The target is the bacterial large ribosomal subunit protein bL21: MYAVVVTGGKQYRVSEGDVVYVEKLNAEVESTIELDNVLVVSKDNGELVVGKPVVEGAKVSAKVLAQGKEKKVIVFKYKRKKDYRKKQGHRQAYTKIQIEKINA

The starting binder is a nanobody, numbered sequentially along its chain: EVQLVESGGGLVRAGGSLRLSCAASLRIDPFSINIFGWFRQDPGKEREFVAAIFDPGGFTSYPDSVKGRFTISKDNARNAVYLQMNNLKPEDTAVYYCAVIRINWRTRTQSDYWGQGTQVTVSS

A model of the two together, with the target as the first chain:
């Protein structure tokens, strides 16, 4: 079973137990959240439930594992310290979650 | 506008194989998901879901009646969706339709697009 959900203006395909990095959510680490903007559910028997545009009553619960910011990718182990001062404003905040339950 | 054109239908003996193709001209939209699917319909019956592939993501879904025998795939370079049908049975006889279900989650709209259908006949 999996679901397609939208949060923070982005779409994610999720299954129970998945660890997903999503757009920042205002939630405490270790808390449980619900994602209720569910567009599609694919059940284990192959049945598709397609939203019009959302699947009414569908919810995805997840545990917040961490809050963070995207780090610049460094091509190799050596850092280029001269570049990063002016680029700090472009780091994207994210929330790390683990999908606990898809209720459809 | 989305245009869907099916091909590859025909007559085949039970146990045989066919490959259906669907040319799918689709405008890219970052705020949508697209579900490319195959459906089939016998005269006098309701349309039956057969296979789906998601864009983005490439995930697939099949009902138990065809799982393991049918495979959906998508070739983005050719704008084509395929249905490989193996170990065909007489009960697979139907008109097969290519379809796209588009959900735009920003505008909160759903649109369905259907092809004209292609006949598949499986003789015993």
């Amino acid at each position: 079973m999996y679901a397609v959900v939208v949060t923070g203006g982005k779409q994610y395909r999720v299954s129970e137990g998945d660890v997903v990095y999503v757009e920042k959510l205002n939630a405490e680490v270790e808390s449980t959240i619900e994602l209720d903007n569910v567009l599609v559910v694919s059940k284990d028997n192959g049945e598709l439930v397609v939203g019009k545009p959302v699947v009414e009553g569908a919810k995805v619960s997840a545990k917040v594992l961490a809050q963070g910011k995207e780090k610049k990718v460094i091509v190799f182990k050596y850092k280029r310290k001269k570049d990063y001062r002016k680029k700090q404003g472009h780091r994207q905040a994210y929330t790390k979650i683990q999908i606990e339950k898809i209720n459809a | 506008e989305v245009q869907l054109v099916e091909s590859g239908g025909g007559l085949v003996r039970a146990g045989g194989s066919l490959r259906l193709s669907c040319a799918a001209s689709l405008r890219i939209d970052p705020f949508s998901i697209n579900i490319f699917g195959w459906f089939r319909q016998d005269p006098g019956k309701e349309r039956e879901f057969v296979a789906a592939i998601f864009d983005p993501g490439g995930f697939t879904s099949y009902p138990d009646s065809v799982k393991g025998r049918f495979t959906i795939s998508k070739d983005n370079a050719r704008n084509a969706v395929y249905l490989q049908m193996n170990n065909l049975k007489p009960e697979d006889t139907a008109v097969y339709y290519c379809a796209v279900i588009r959900i735009n989650w920003r505008t909160r709209t759903q649109s369905d697009y259907w092809g004209q259908g292609t006949q598949v006949t499986v003789s015993s």

All structures and binding effects described here come from computation rather than measurement.

In the binder's CDR2, Ser61 hydrogen-bonds to the target's Ser42 and Gly46 backbone, while Gln110 in CDR3 rests against the target's Lys52. In which direction do S61N and Q110R shift predicted affinity?

Prediction: Sharply upward, and this candidate becomes the reference, the design to beat. Asn61 keeps both bonds, adds one to the target's Tyr2 and packs against Tyr2 and Leu48. Arg110 stays on Lys52 and bonds to the backbone of Val50 and Gly51. Longer reach may help at both sites, but their contributions cannot be separated.

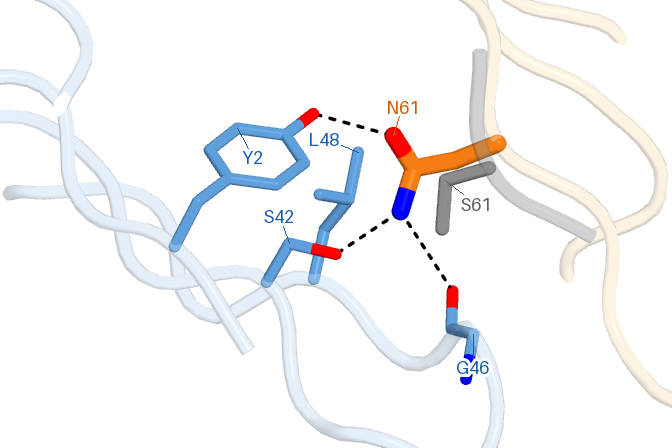
S61N is shown near the target's Tyr2, Ser42, Gly46 and Leu48, with the old side chain gray, the new one orange and target residues blue. Here and below, any dashes link polar atoms that lie close in one sampled model; the text follows the consensus of the predictions, so the two can differ.

The binder's Ile33 (CDR1) touches the target's Leu39, Phe59 (CDR2) touches Tyr2 and Arg13, and Ile103 (CDR3) covers Leu39, Gly51 and Pro53. Its Arg108 only grazes the target. Is a candidate with I33L, F59E, I103R and R108K expected to bind more tightly or more loosely?

Prediction: Far more loosely, with no reliable binding pose. Two hydrophobic contact residues become charged, a plausible cause, though no single mutation can be blamed.

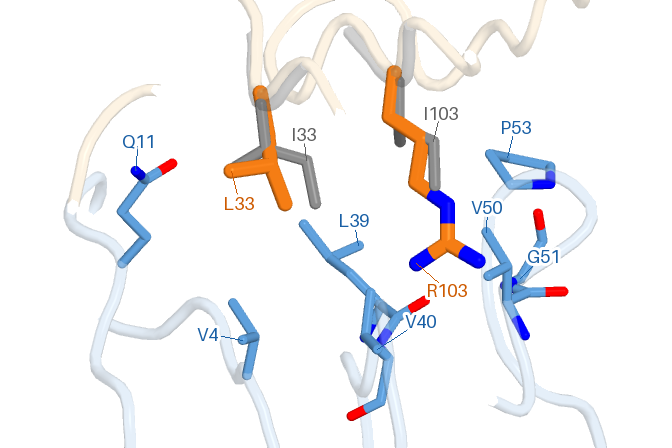
I103R and I33L are overlaid on the reference pose near the target's Val4, Gln11, Leu39, Val40 and Pro53.

Does I103E alone, at the binder's contact with the target's Leu39, Gly51 and Pro53, weaken modelled binding?

Prediction: Yes, severely, and again no dependable pose emerges. This nonpolar patch probably cannot compensate a charged side chain for the water it must shed.

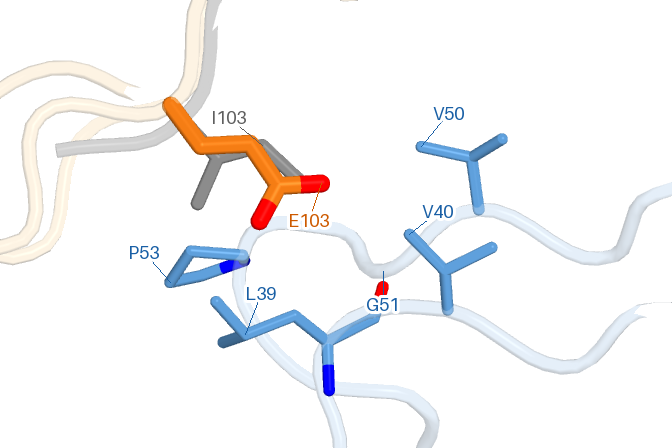
I103E is overlaid on the reference pose beside the target's Leu39, Val40, Val50, Gly51 and Pro53.

Does I103V, which shortens the same side chain by one carbon, leave the target more firmly held in the model?

Prediction: No, less firmly. Val103 retains the target's Pro53 but loses Leu39 and Gly51. Spanning the patch seems to take length as well as nonpolar character, so Ile103 stays.

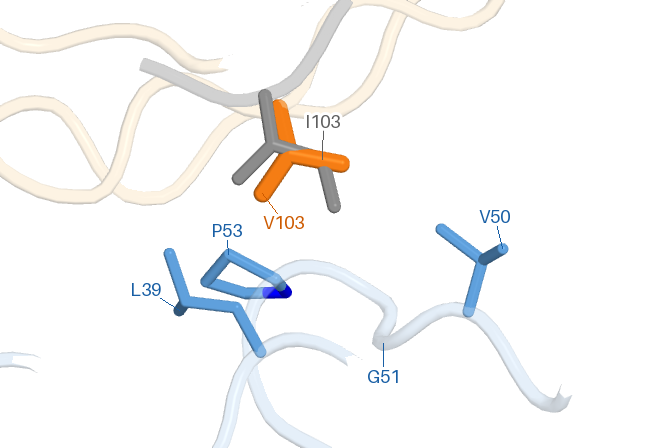
I103V is shown with the target's Leu39, Val50, Gly51 and Pro53.

Trp105 in the binder's CDR3 packs against the target's Val6, Gly9 and Leu39 and hydrogen-bonds to Gln11. Does W105Y improve predicted recognition?

Prediction: Yes, and the mutation joins the reference. Tyr105 packs against Val6, Gln11 and Leu39, giving up Gly9 and the hydrogen bond, while the binder's Ile33 regains a contact with Gln11. The smaller ring may simply fit better.

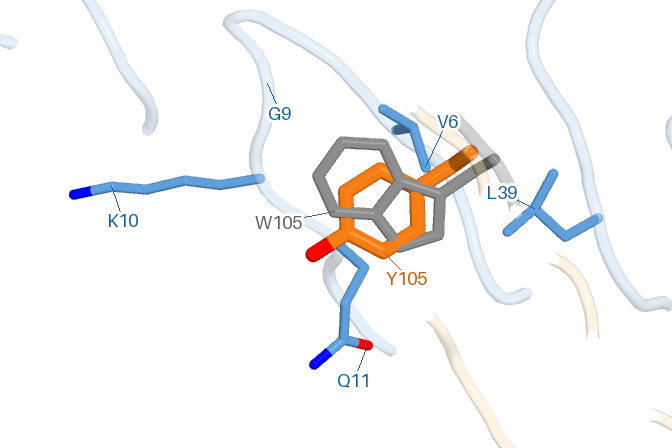
W105Y is shown with the target's Val6, Gly9, Lys10, Gln11 and Leu39.

In CDR2, the binder's Phe54 lies on the target's Val40 and Leu48, while Ala52 brushes Leu48 and Thr60 brushes Tyr2. Thr109 in CDR3 hardly reaches the target's Pro53. Which way do A52M, F54V, T60I and T109V move computed affinity?

Prediction: Steeply downward. Met52 packs against Leu48, but Val54 and Ile60 make no lasting contact, and Val109 remains peripheral. The binder's Asn61 and Arg110 lose their bonds to Tyr2 and Val50, respectively. Crowding at 52 or lost packing at 54 could each contribute.

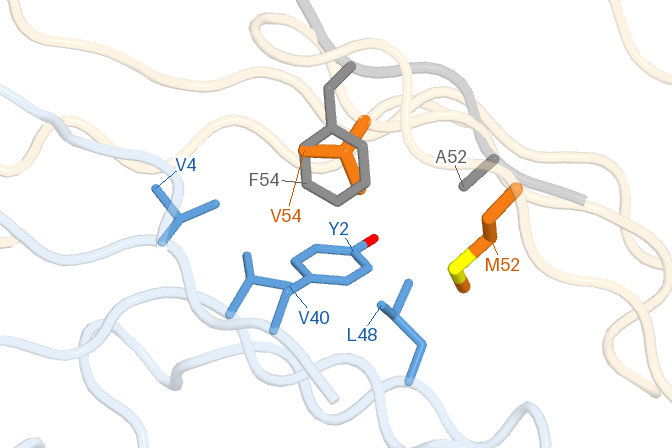
F54V and A52M are shown with the target's Tyr2, Val4, Val40 and Leu48.

Asn34 in the binder's CDR1 has no persistent contact with the target. Should N34D make modelled binding tighter or looser?

Prediction: Neither; it binds about as well. Asp34 also stays clear of the target, which likely explains why the charge matters little. The reference is unchanged.

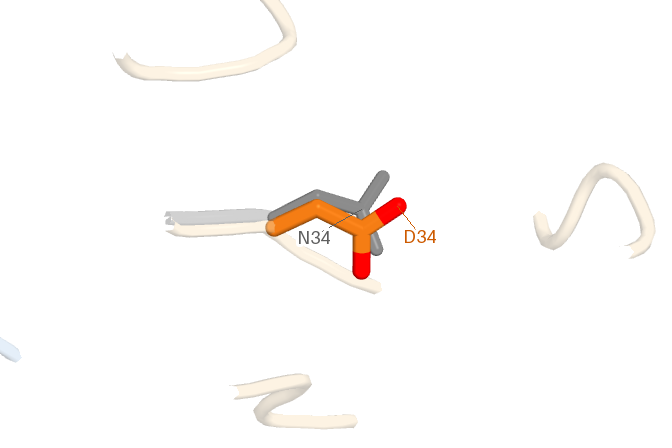
N34D is shown with no target residue close enough to draw.

Gly57 in the binder's CDR2 likewise lacks a stable contact. Does G57D weaken predicted binding?

Prediction: No, binding looks unaffected, and the mutation is not kept. Asp57 does form a salt bridge with the target's Arg13, but an exposed ion pair may only repay the cost of displacing water.

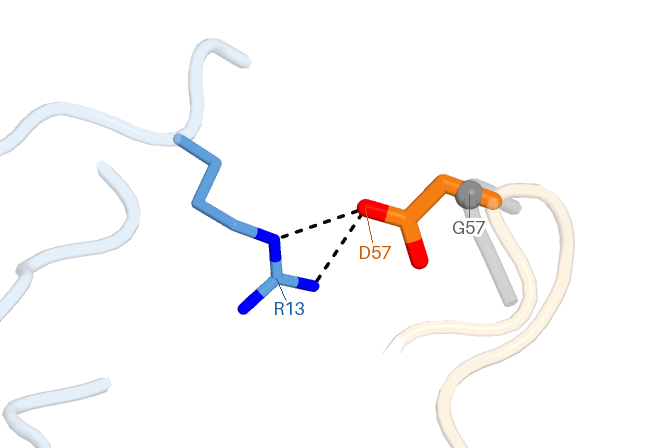
G57D is shown with the target's Arg13.

The binder's Phe54 covers the target's Val40 and Leu48, and its Asn61 bonds to Tyr2, Ser42 and Gly46 while touching Leu48. With F54I and N61S, is the computed grip firmer?

Prediction: No, about as firm, so the reference stands. Ile54 packs against Tyr2 and Val40, and Ser61 keeps only the Ser42 bond. New hydrogen bonds, from the binder's Thr60 backbone to Tyr2 and its Tyr105 to Gln11, may offset the losses.

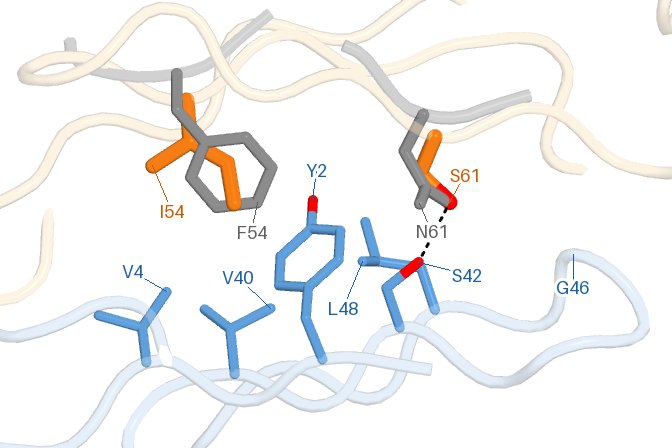
N61S and F54I are shown with the target's Tyr2, Val4, Val40, Ser42, Gly46 and Leu48.

Near the binder's Phe54, still on the target's Val40 and Leu48, its Pro56 skims Gln11. Do F54L and P56L improve modelled recognition?

Prediction: No, it worsens. Leu56 gains packing on Val4 and Gln11, but Leu54 packs only on Tyr2, and the binder's framework residue Phe49 also loses Leu48. Uncovering Leu48 or removing proline's restraint on the loop might be responsible.

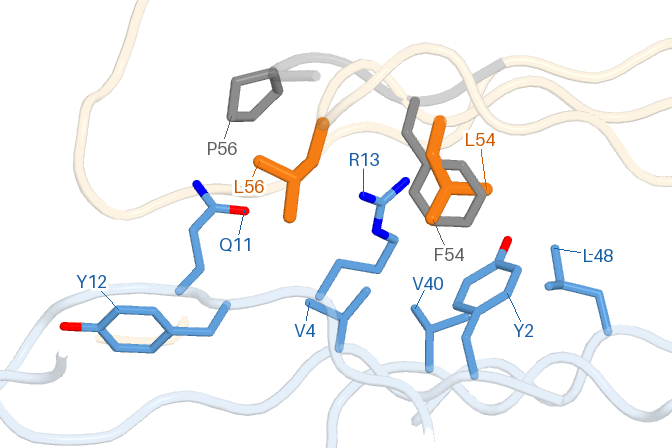
F54L and P56L are shown with the target's Tyr2, Val4, Gln11, Arg13, Val40 and Leu48.

The binder's Arg110 bonds to the target's backbone at Val50 and Gly51 and leans on Lys52 and Pro53. What does R110T do to expected affinity?

Prediction: It drops greatly. Thr110 keeps the Gly51 bond and the Lys52 contact but loses the other two. Arginine's long reach and multiple hydrogen-bond donors appear well suited to this stretch of backbone.

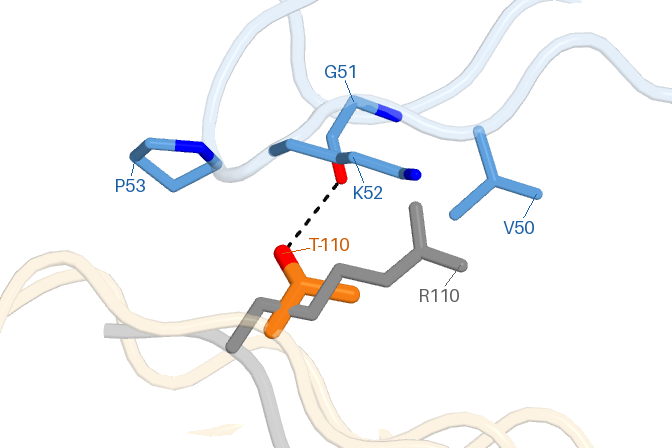
R110T is shown with the target's Val50, Gly51, Lys52 and Pro53.

The binder's Ile33 touches the target's Gln11 and Leu39, Phe54 touches Val40 and Leu48, and Asn61 bonds to Tyr2, Ser42 and Gly46. Its Arg108 is marginal. Do I33N, F54R, N61F and R108L tighten or loosen predicted binding?

Prediction: They loosen it drastically, leaving no trustworthy pose. Polar groups replace nonpolar contacts, and a bulky ring replaces a hydrogen-bonding side chain; any of these mismatches could matter.

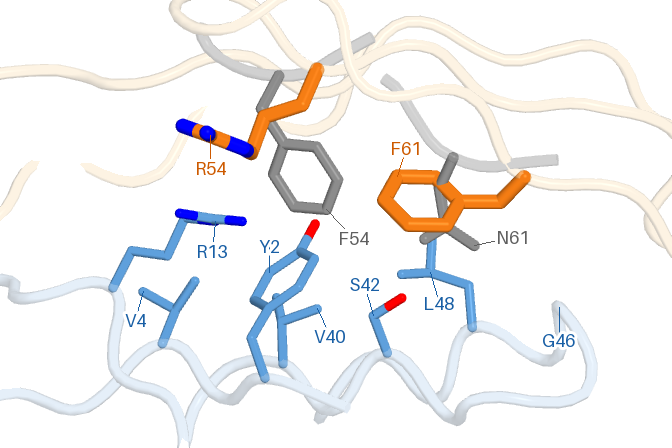
N61F and F54R are shown with the target's Tyr2, Val4, Arg13, Val40, Ser42, Gly46 and Leu48.

The binder's Ala52 makes only glancing contact with the target's Leu48. Does A52V weaken computed binding?

Prediction: Yes, greatly. Val52 packs against Leu48, but the binder's Asn61 loses both Leu48 and its bond to the target's Gly46. The added bulk probably disturbs neighbouring contacts, as methionine may have done.

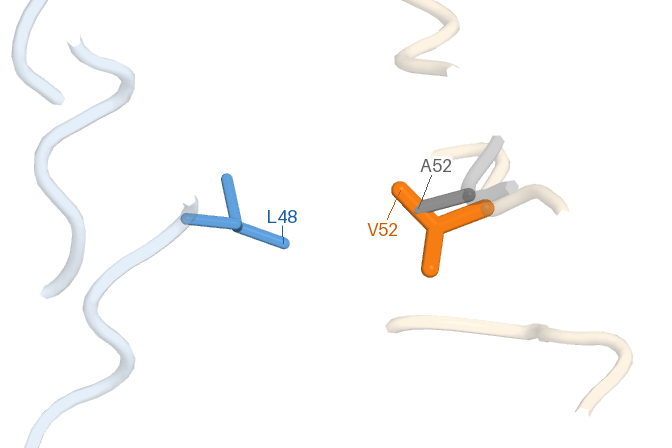
A52V is shown with the target's Leu48.

Besides Ala52 near the target's Leu48 and Asn61 with its hydrogen bonds, the binder has Phe59 on Tyr2, Val4 and Arg13, and Tyr105 on Val6, Gln11 and Leu39. Do A52T, F59S, N61G and Y105I give a firmer predicted hold?

Prediction: No, a much weaker one, without a credible pose. Position 52 grows again while two rings and a hydrogen-bonding side chain disappear, so the cause is ambiguous.

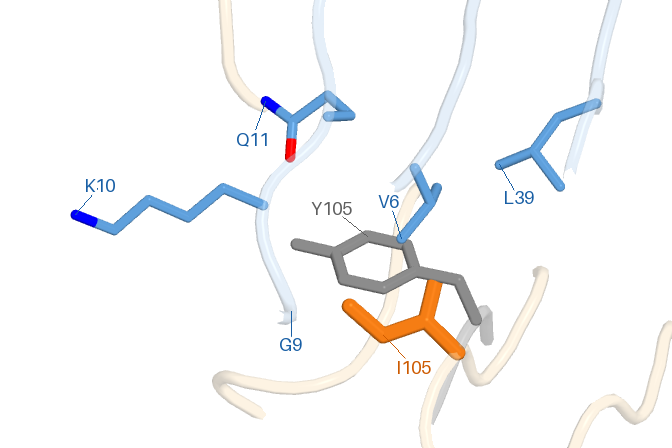
Y105I is shown with the target's Val6, Gly9, Lys10, Gln11 and Leu39.

The binder's Ile33 meets the target's Gln11 and Leu39, Phe54 meets Val40 and Leu48, Phe59 meets Tyr2, Val4 and Arg13, and Asn61 bonds to Tyr2, Ser42 and Gly46. Do I33L, F54L, F59G and N61S improve computed recognition?

Prediction: Yes, and all four enter the reference. Leu33 spans Val4, Leu39 and Val40, Leu54 packs on Tyr2, Gly59 makes scant contact, and Ser61 bonds to Ser42. The binder's backbone gains hydrogen bonds from Ser32 to the target's Gln11 and from Gly57 to Arg13, although Arg110 loses its Val50 bond. The loops may settle differently as a group; F54L fared worse alongside P56L, so context seems to matter.

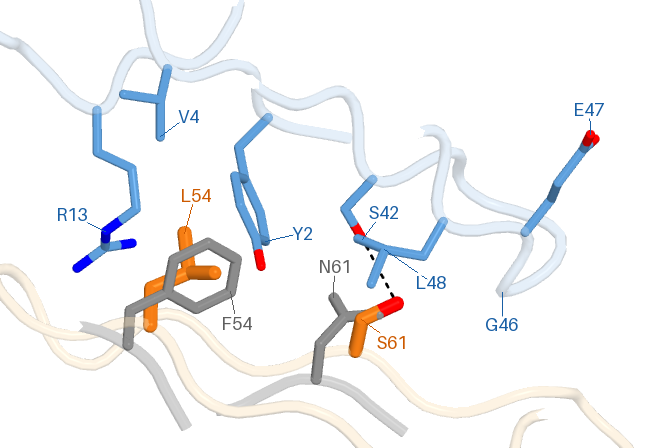
N61S and F54L are shown with the target's Tyr2, Val4, Arg13, Ser42, Gly46 and Leu48.

The binder's Gly59 sits at the edge of the target's Tyr2 and Arg13. In which direction does G59L shift predicted affinity?

Prediction: Neither, and glycine stays. Leu59 packs against both residues, but the binder's Gly57 loses its backbone bond to Arg13, perhaps an even trade.

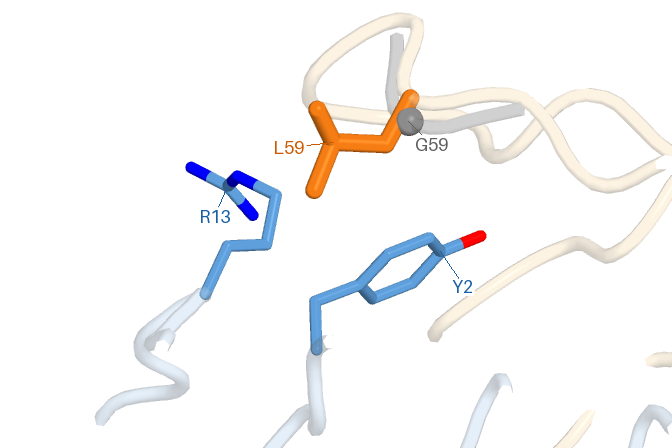
G59L is shown with the target's Tyr2 and Arg13.

The binder's Leu54 touches the target's Tyr2, Gly57 bonds to Arg13, Gly59 grazes both, and Tyr105 covers Val6, Gln11 and Leu39. Is modelled binding tighter or looser with L54F, G57D, G59T and Y105L?

Prediction: Much looser, with no convincing pose. Phe54 and Asp57 were tolerated earlier and position 59 accepts leucine, which makes the lost ring at 105 a suspect, though not an isolated one.

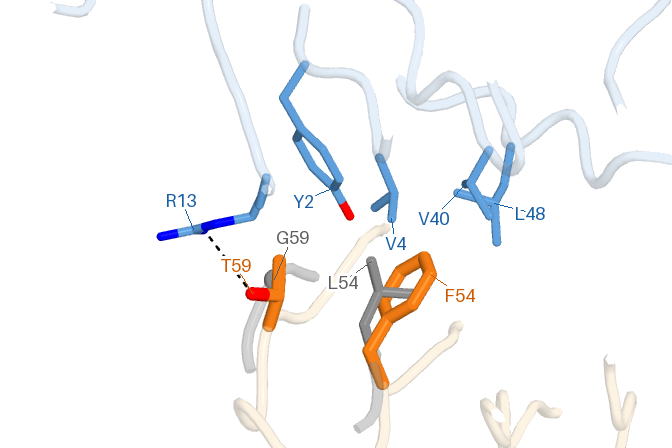
L54F and G59T are shown with the target's Tyr2, Val4, Arg13, Val40 and Leu48.

In CDR1, the binder's Leu33 rests on the target's Val4, Leu39 and Val40, and Ile35 on Val50. Its Ser61 bonds to Ser42, and its Tyr105 lies on Val6, Gln11 and Leu39. Do L33I, I35Y, S61T and Y105K weaken predicted binding?

Prediction: Yes, severely, and no reliable pose is found. Lysine brings charge to a largely nonpolar site and Tyr35 may be too bulky, but their effects are entangled with those of the other mutations.

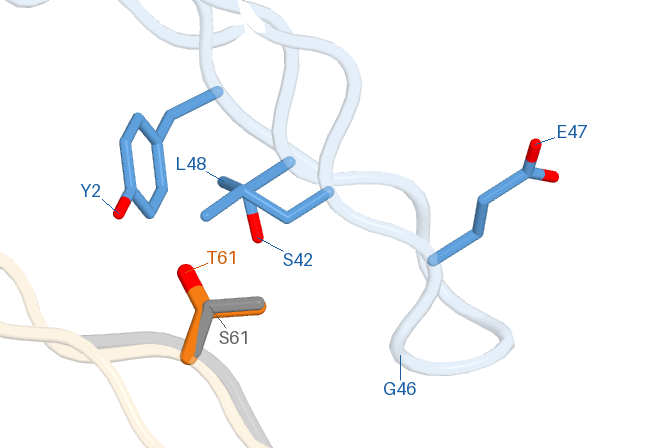
S61T is overlaid on the reference pose near the target's Tyr2, Ser42, Gly46, Glu47 and Leu48.

The best design overall carries I33L, F54L, F59G, W105Y and Q110R, with position 61 back to serine. It is predicted to bind far better than the starting nanobody, through a confidently modelled interface.

Its sequence is: EVQLVESGGGLVRAGGSLRLSCAASLRIDPFSLNIFGWFRQDPGKEREFVAAILDPGGGTSYPDSVKGRFTISKDNARNAVYLQMNNLKPEDTAVYYCAVIRINYRTRTRSDYWGQGTQVTVSS

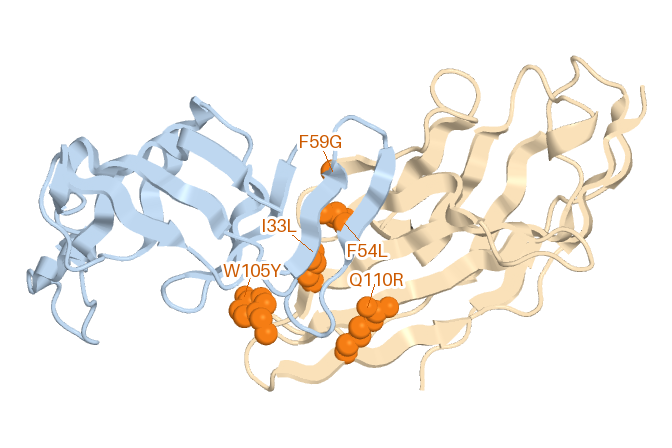
The final complex shows the target in pale blue, the binder in pale orange and the side chains that differ from the start as orange spheres.

The predictions favor a binder that covers the target's nonpolar strand surface with well-sized hydrophobic side chains: leucine at 33 on Val4, Leu39 and Val40, isoleucines at 35 and 101 on Val50, Phe49 on Leu48, and isoleucine at 103 across Leu39, Gly51 and Pro53. They prefer tyrosine to tryptophan at 105, against Val6, Gln11 and Leu39. Around this core, they favor arginine at 110 to reach the target's backbone near Gly51, and serine or asparagine at 61 to bond with Ser42. Position 54 takes phenylalanine, isoleucine or leucine depending on its neighbours, and 59 needs no large side chain in the final setting.

They argue against charging or shortening the binder's residue 103, enlarging Ala52 and trimming Arg110 to threonine. Less certainly, they discourage removing the ring at 105. An added salt bridge or packing contact brings no assured gain, especially when it displaces an existing hydrogen bond.